Student: The target is a secreted protein from Xanthomonas, and the site lies mostly along its helices.

Target sequence: MYKNRGHLLLSLLLIGAAGPAAANECGLDKPVRVDIPAQMIGSALKEWSRQTGCVVRLDPKITNPGRSQPVQGTLNTQESIYSLLAGAHLEATPTNDYSAGNVATLVFVVDDEQGRYFGERTERIESQITALEHKKKIDKRKLAAYRKKNLDVANTVSAEINRQSHLDPGTRITAVDQLNHIETGLKKMKAQAVASRR

Starting minibinder, 83 residues: MRRRYYARFDSEDDMRRYARRIHADPEARRYVLVFPYRRDGEYVITLRPKRRDLTPEEREAVLRIFRRFSDPRNPVEPVEEED

Backbone model:
């Protein structure tokens, strides 16, 4: 009689202790429990990333993004970052992250002034390509392919903004994904060129 | 040399009309990119060469385009920005 209550309590504790070891795996379409008070957006995004398991990157050119909305409860993961950024003049863009050799959902956060964002980003990529073009031991055919792809993105974005004053979400997502891919490839080529000198 | 042309406008309509005029020019489409946007309460166009390393012919075309779209009624301070 004395041990019956102890055995039942130990069984419940063991079940409870085993259950909560699950890592938060990013799934933009899955429900997630979040508790993020209103705070500076840089801090809010770090906390969102910690609670959801999703990788988030704020465009480093955004130096004063302002404050977030509070987000509390269980809701769709993608909806939770839109709620966090509501009214902040920022756009969350789901994309892939190939930089670590893993496929992970990356949420890239950019200024809603998209002509500035894409204009400056594609210019930085053109500058990186130009700097690499003068190095020995660089695959110039691959670099030319990246230059063409970067220019195709820049032309597409420029034309759509000039035609209709905004980017459709699908065009924006595709453009961000393409530029992420180019930058990952350029970083790899740069690293290989440095290693070859040694 | 100037790496981009940076124009400010008092209204969105003026910015949009000017950007469309540049974008409609066949020479401008060949050699430059046009990015209209709003910045800090101002309406802005950035116009830049499609390539960073320009041949002398490309450089002259870009300068010709910059001169063509310079307008005293829309004064523009050319801005040279680092990477």
């Amino acid at each position: 009689m004395y041990k019956n209550r102890g055995h039942l309590l130990l069984s419940l504790l063991l079940i409870g202790a085993a259950g909560p070891a699950a890592a938060n795996e990013c799934g933009l379409d899955k429900p997630v429990r979040v508790d993020i008070p209103a705070q500076m957006i840089g801090s809010a995004l770090k906390e969102w990333s910690r609670q959801t398991g999703c990788v988030v990157r704020l465009d480093p050119k955004i130096t004063n993004p302002g404050r977030s909305q509070p987000v509390q409860g269980t809701l769709n993961t993608q909806e939770s970052i839109y709620s966090l950024l509501a009214g902040a003049h920022l756009e969350a863009t789901p994309t892939n992250d190939y930089s670590a050799g893993n496929v992970a959902t990356l949420v890239f956060v950019v200024d809603d002034e998209q002509g500035r964002y894409f204009g400056e980003r594609t210019e930085r990529i053109e500058s990186q390509i130009t700097a690499l073009e003068h190095k020995k031991k660089i695959d110039k055919r691959k670099l030319a392919a990246y230059r063409k792809k970067n220019l195709d993105v820049a032309n597409t974005v420029s034309a759509e903004i000039n035609r209709q004053s905004h980017l459709d979400p699908g065009t924006r997502i595709t453009a961000v994904d393409q530029l992420n891919h180019i930058e990952t490839g350029l970083k790899k080529m740069k690293a290989q060129a440095v290693a070859s000198r040694r | 040399m100037r790496r981009r042309y940076y124009a400010r406008f008092d209204s969105e309509d003026d910015m949009r009309r000017y950007a469309r005029r540049i974008h409609a020019d066949p020479e401008a489409r060949r050699y430059v990119l046009v990015f209209p946007y709003r910045r800090d309460g101002e309406y802005v166009i950035t116009l830049r060469p499609k390539r960073r390393d320009l041949t002398p012919e490309e450089r002259e075309a870009v300068l010709r385009i910059f001169r063509r779209f310079s307008d005293p009624r829309n004064p523009v301070e050319p801005v040279e920005e680092e990477d």

How do they meet?

Tutor: The binder's second strand lies against those helices, flanked by its first helix, third strand and a loop. Every structure and binding verdict here is computed, not measured. Each step changes the parent sequence, the best binder so far.

Student: Would P36L with Y37I strengthen the binder's grip?

Tutor: No, the predicted grip weakens greatly. In the parent's second strand, P36 rests against target I161 and N162, and Y37 against target G115 and R116. The variant has no reliable placement, so contacts cannot show which lost ring matters.

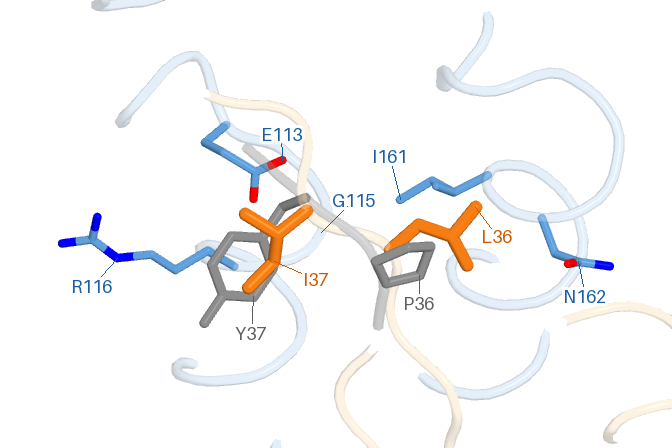
P36L and Y37I near target E113, G115, R116, I161 and N162, with old side chains gray, new ones orange and target residues blue. Throughout, dashed lines are the polar contacts of just the one model drawn; some don't hold up in repeat predictions, and the text doesn't count them.

Student: Your verdict on R16L with K50M: tighter, looser or the same?

Tutor: Looser, as modelled. The binder's helix residue 16 still touches target S165, and its loop residue 50 still touches target L151. But these nonpolar replacements give up hydrogen bonds to target S165 and N155, a plausible cost.

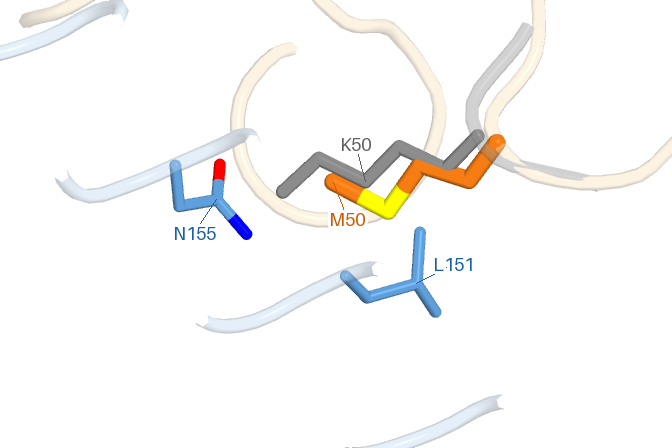
K50M beside target L151 and N155.

Student: Up, down or flat: binding after P36Y with R48Y?

Tutor: Far down, by prediction. The parent's R48, on the third strand, hydrogen-bonds to target T122 and the G119 backbone. With tyrosines there and at binder position 36, no dependable pose emerges, and neither change can be singled out.

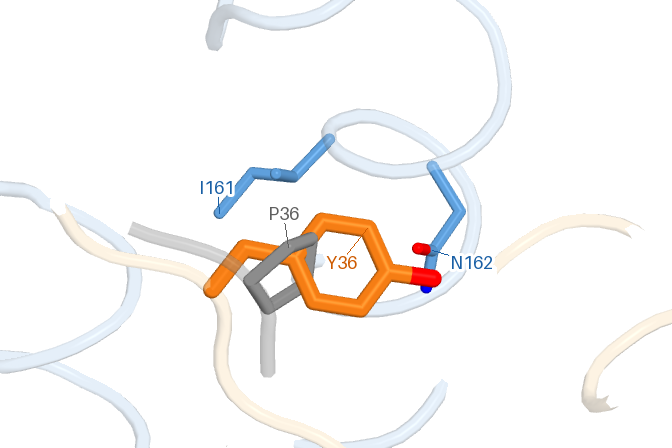
P36Y, laid onto the parent's pose, near target I161 and N162.

Student: Would R16K with R48H strengthen the hold?

Tutor: No, it is expected to weaken. Binder K16 keeps a hydrogen bond to target S165. Binder H48 bonds to target E123 instead of G119 and T122, so the shorter side chain may be a poor trade for arginine's reach.

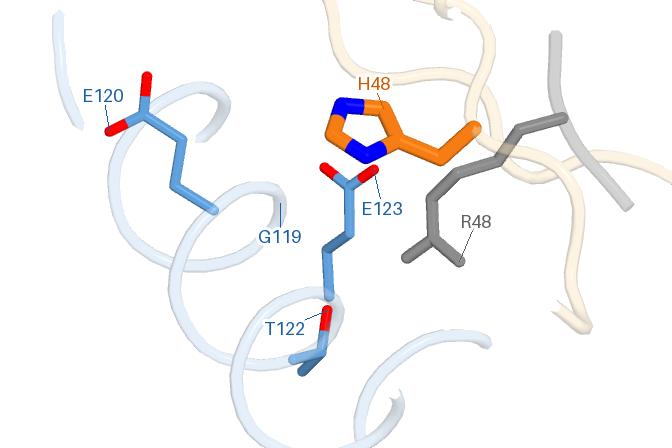
R48H among target G119, E120, T122 and E123.

Student: Tighter, looser or the same with Y43W and R52H?

Tutor: Tighter in the prediction, so both enter the parent sequence. On the binder's third strand, W43 reaches target D112, where tyrosine had no lasting contact. Binder H52 keeps the loop's backbone hydrogen bond to target E126, though it loses the bond to S127 and contact with T130. Binder Y37 also gains target E113. The larger tryptophan ring may help, but the credit cannot be divided.

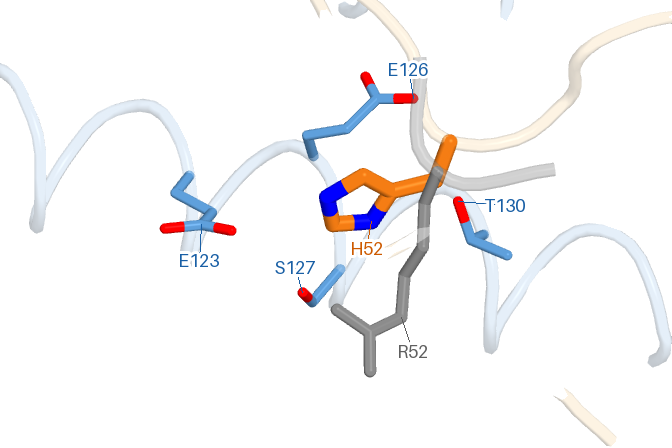
R52H beside target E123, E126, S127 and T130.

Student: Is binding up, down or flat after P36M with R39Q?

Tutor: Down, as computed. Binder Q39 removes a positive charge near target R116 but hardly reaches that residue. Binder M36 still meets target I161 and N162, yet the backbone of binder V34 loses its hydrogen bond to N162. Proline may hold this strand in a useful shape.

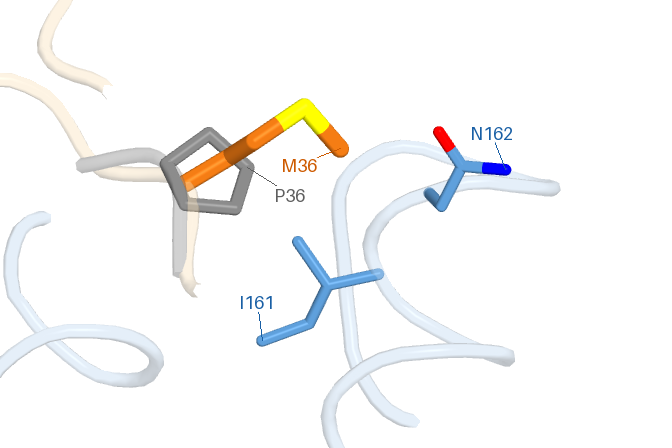
P36M beside target I161 and N162.

Student: Would K50R with H52K improve the grip?

Tutor: No, the modelled grip is much weaker. Binder R50 keeps lysine's partners, but K52 leaves target E126 and S127 for T130. Losing the backbone bond to target E126 may unsettle the binder's loop.

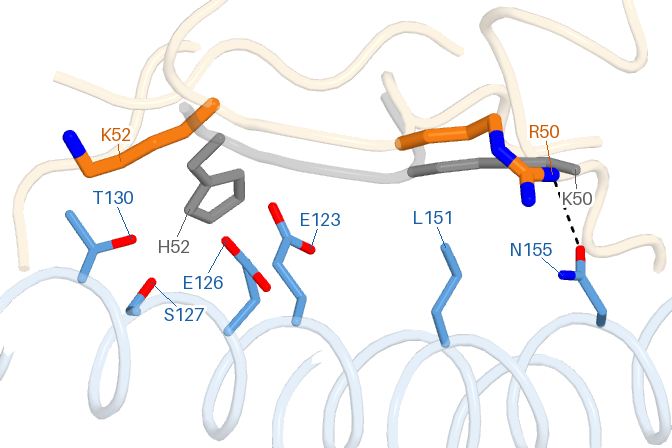
H52K and K50R with target E123, E126, S127, T130, L151 and N155.

Student: What is the verdict on H52R with E82D?

Tutor: Looser, by prediction. Binder position 82 has no lasting target contact either way. Binder R52 hydrogen-bonds to target S127 but lacks histidine's backbone bond to E126, making it the likelier cause.

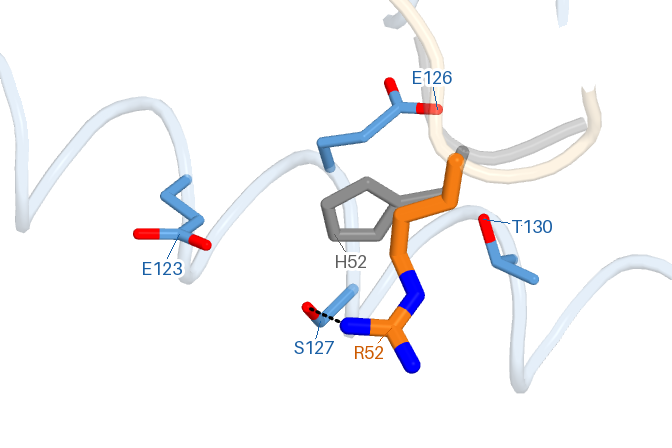
H52R beside target E123, E126, S127 and T130.

Student: Up, down or flat after L33D with H52R?

Tutor: Predicted binding is far down, with no trustworthy pose. The parent's L33, on the second strand, sits against target A154 and N155. Burying a charged aspartate there could be costly, though H52R may contribute.

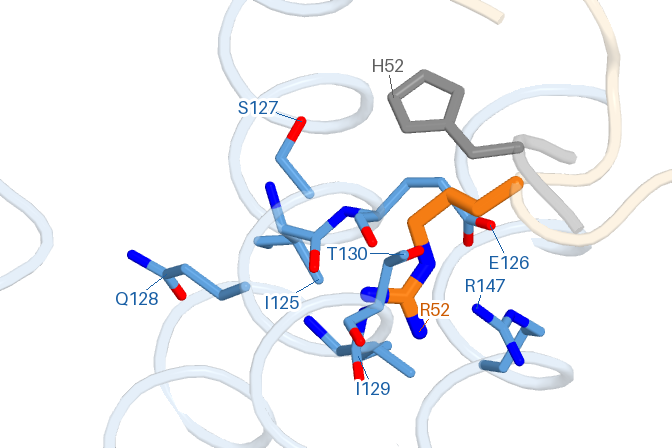
H52R, laid onto the parent's pose, near target I125, E126, S127, Q128, I129, T130 and R147.

Student: Would P36L with K50R strengthen binding?

Tutor: No, computed binding weakens. Binder R50 preserves lysine's contacts, while L36 loses target I161. The backbone bond from binder V34 to target N162 disappears again, consistent with proline shaping the strand.

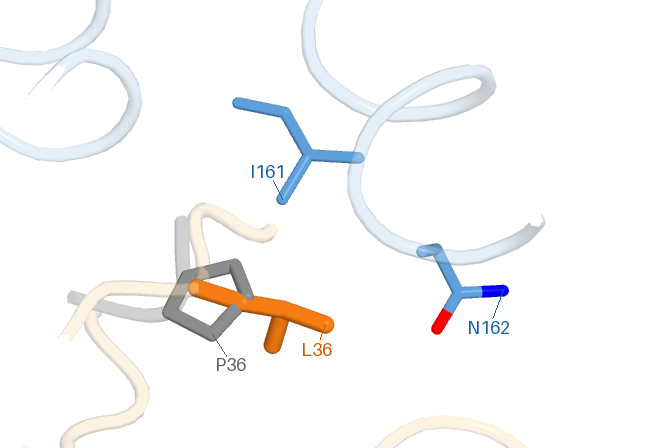
P36L beside target I161 and N162.

Student: Tighter, looser or the same with K50R and H52R?

Tutor: Much looser, as modelled. In the parent, these loop positions hydrogen-bond to target N155 and E126. The variant cannot be placed reliably, so its contacts offer no explanation.

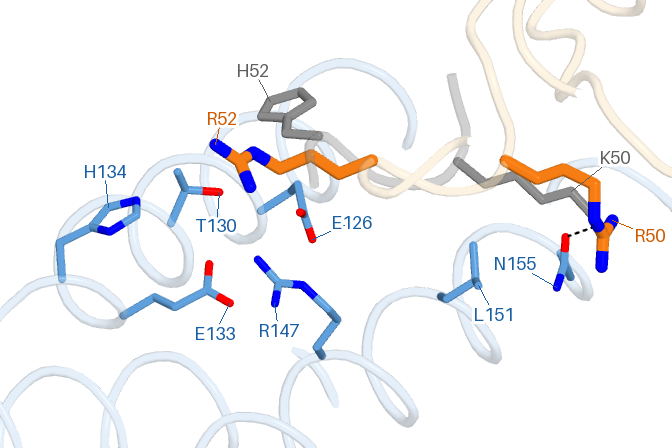
H52R and K50R with target E126, T130, E133, H134, R147, L151 and N155.

Student: Which way does binding go after A19V with L33R?

Tutor: Sharply down, by prediction. In the binder's first helix, V19 meets target N162, which alanine only grazed. Binder R33 keeps leucine's partners, adding target S158 and a hydrogen bond to N155. These gains do not explain the drop, though elsewhere binder R4 loses its salt bridge to target E123 as binder R48 gains one, suggesting a shifted fit.

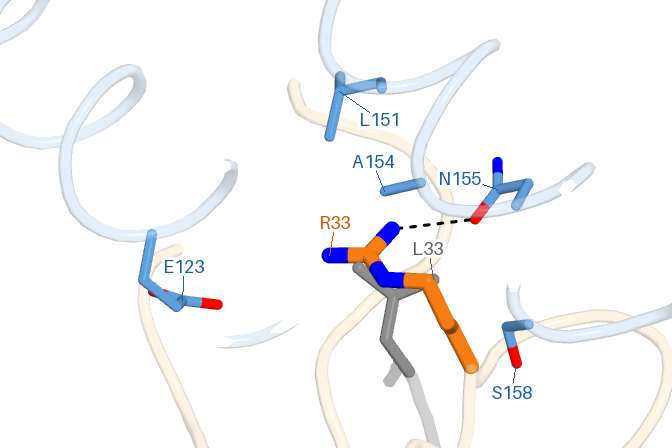
L33R with target E123, L151, A154, N155 and S158.

Student: Would Y37F with K50V give a stronger hold?

Tutor: No, the expected hold is far weaker. Without its hydroxyl, binder residue 37 loses target E113. Binder V50 still touches target L151, but its side chain cannot hydrogen-bond to N155. Either polar tip, or both, may matter.

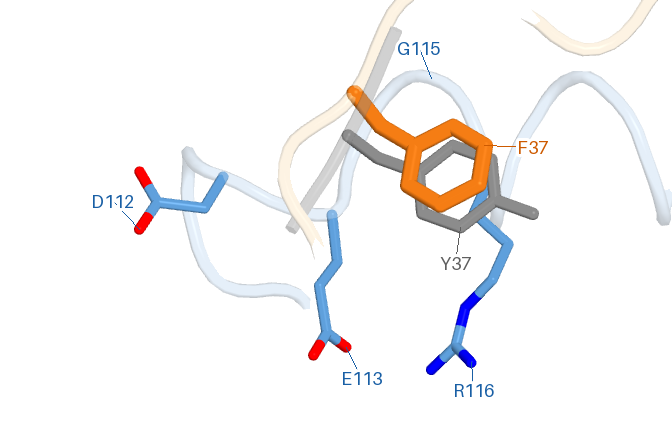
Y37F near target D112, E113, G115 and R116.

Student: Your verdict on K50Q with H52R?

Tutor: Much looser, as computed. Binder Q50, although polar, loses the hydrogen bond to target N155. Binder R52 keeps the backbone bond to target E126, but neighboring binder D53 loses its salt bridge to target R147. The loop may sit less well overall.

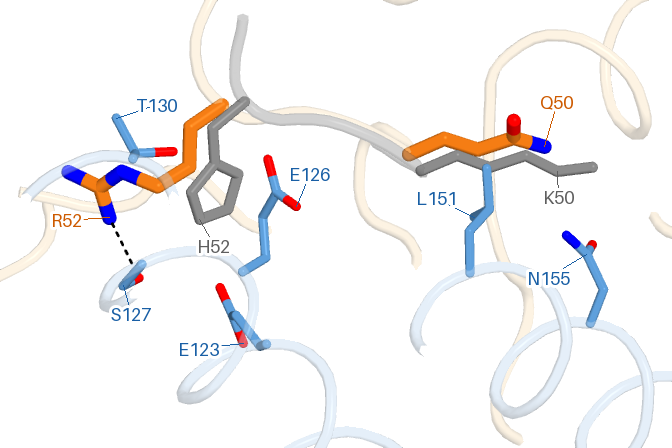
H52R and K50Q with target E123, E126, S127, T130, L151 and N155.

Student: Up, down or flat after R48Q with H52K?

Tutor: Far down in the prediction. Binder Q48 keeps the bond to target G119's backbone but loses T122 and E123. Binder K52 forms a salt bridge with target E123 while leaving S127. The new charge pair apparently cannot make up for the losses.

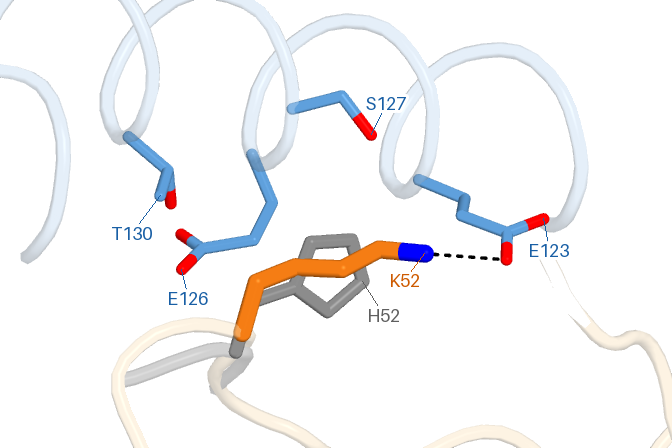
H52K beside target E123, E126, S127 and T130.

Student: Would P36W with H52R strengthen the grip?

Tutor: No, the modelled grip weakens. Binder W36 hydrogen-bonds to target I161's backbone and trades contact with N162 for S165, while binder R52 bonds to target S127. Binder R16 loses its bond to target S165, but that also happens with H52R and E82D, so tryptophan's bulk need not be the cause.

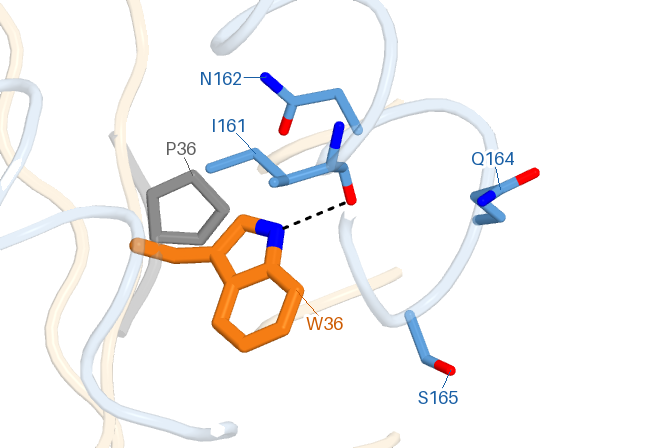
P36W near target I161, N162, Q164 and S165.

Student: Tighter, looser or the same with V34L and R48H?

Tutor: Looser, by prediction. The backbone of binder L34 keeps its hydrogen bond to target S158 but not to N162. Binder H48 touches target E123 without arginine's bonds to G119 and T122. Both strands seem less well anchored.

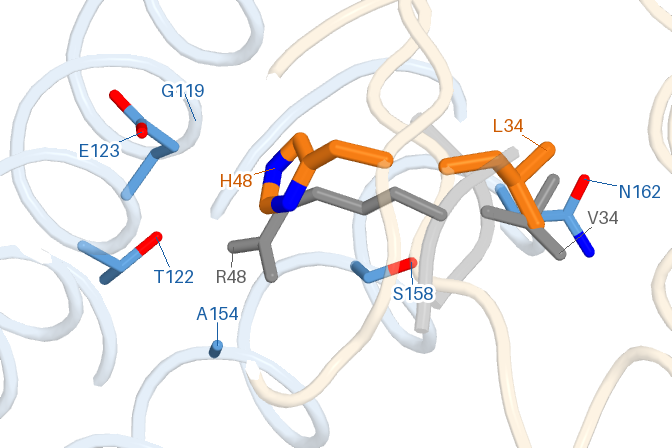
R48H and V34L with target G119, T122, E123, A154, S158 and N162.

Student: Up, down or flat: binding after I45V with R48Y?

Tutor: Up, as computed, and both join the parent sequence. Binder position 45, on the third strand, has no lasting target contact before or after. Binder Y48 lies against target G119 and E123, replacing arginine's hydrogen bonds with one to the E120 backbone. Glycine leaves a flat patch on a helix, which may suit an aromatic ring. Binder R20 also gains bonds to target N162 and S165, although binder W43 loses target D112. R48Y fares badly alongside P36Y, so its value probably depends on the surrounding sequence, and I45V may contribute.

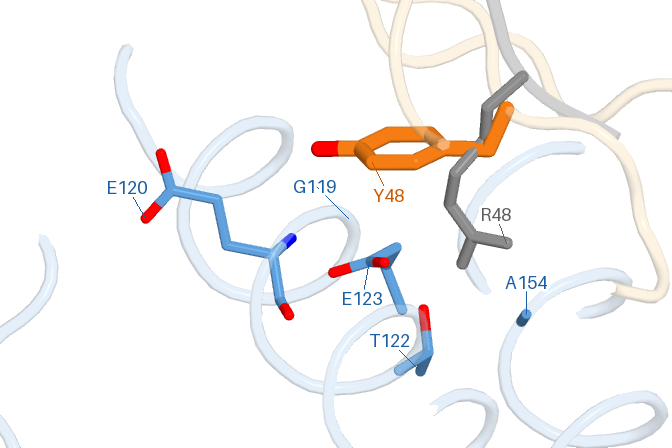
R48Y with target G119, E120, T122, E123 and A154.

Student: Which design comes out best overall?

Tutor: The one carrying Y43W, I45V, R48Y and R52H. Its predicted binding is far better than the starting design's, and its interface is modelled with confidence.

Final sequence: MRRRYYARFDSEDDMRRYARRIHADPEARRYVLVFPYRRDGEWVVTLYPKRHDLTPEEREAVLRIFRRFSDPRNPVEPVEEED

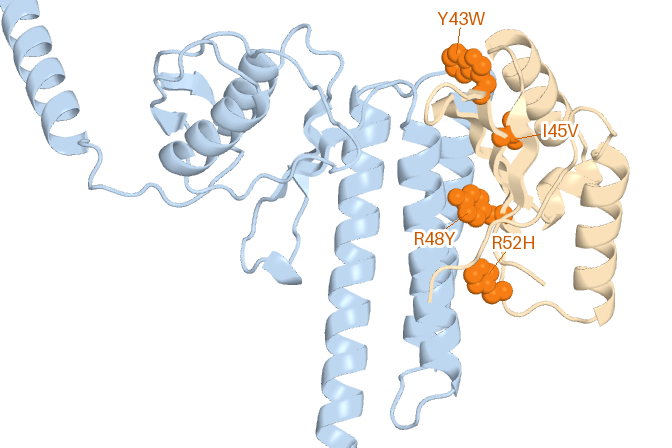
The whole final complex, target pale blue and binder pale orange, with side chains that differ from the start as orange spheres.

Student: What does this target want from a binder?

Tutor: The predictions favor a largely hydrophobic strand along its helices. That means binder L33 against target A154, the binder's V34 backbone bonded to target S158 and N162, and rigid binder P36 beside target I161. The rings of binder F35 and Y37 cover the patch around target G115.

Around that strand, they favor side chains that can hydrogen-bond: binder R16 and R20 toward target S165, a long lysine at binder 50 reaching target N155, and tyrosine at binder 48 over target G119. Compact histidine suits binder 52, with its backbone bonded to target E126.

They disfavor designs that replace binder P36 or K50, put a charge at 33, use histidine or glutamine at 48, or place lysine or arginine at 52. Since the changes come in pairs, each preference for a single position remains an inference.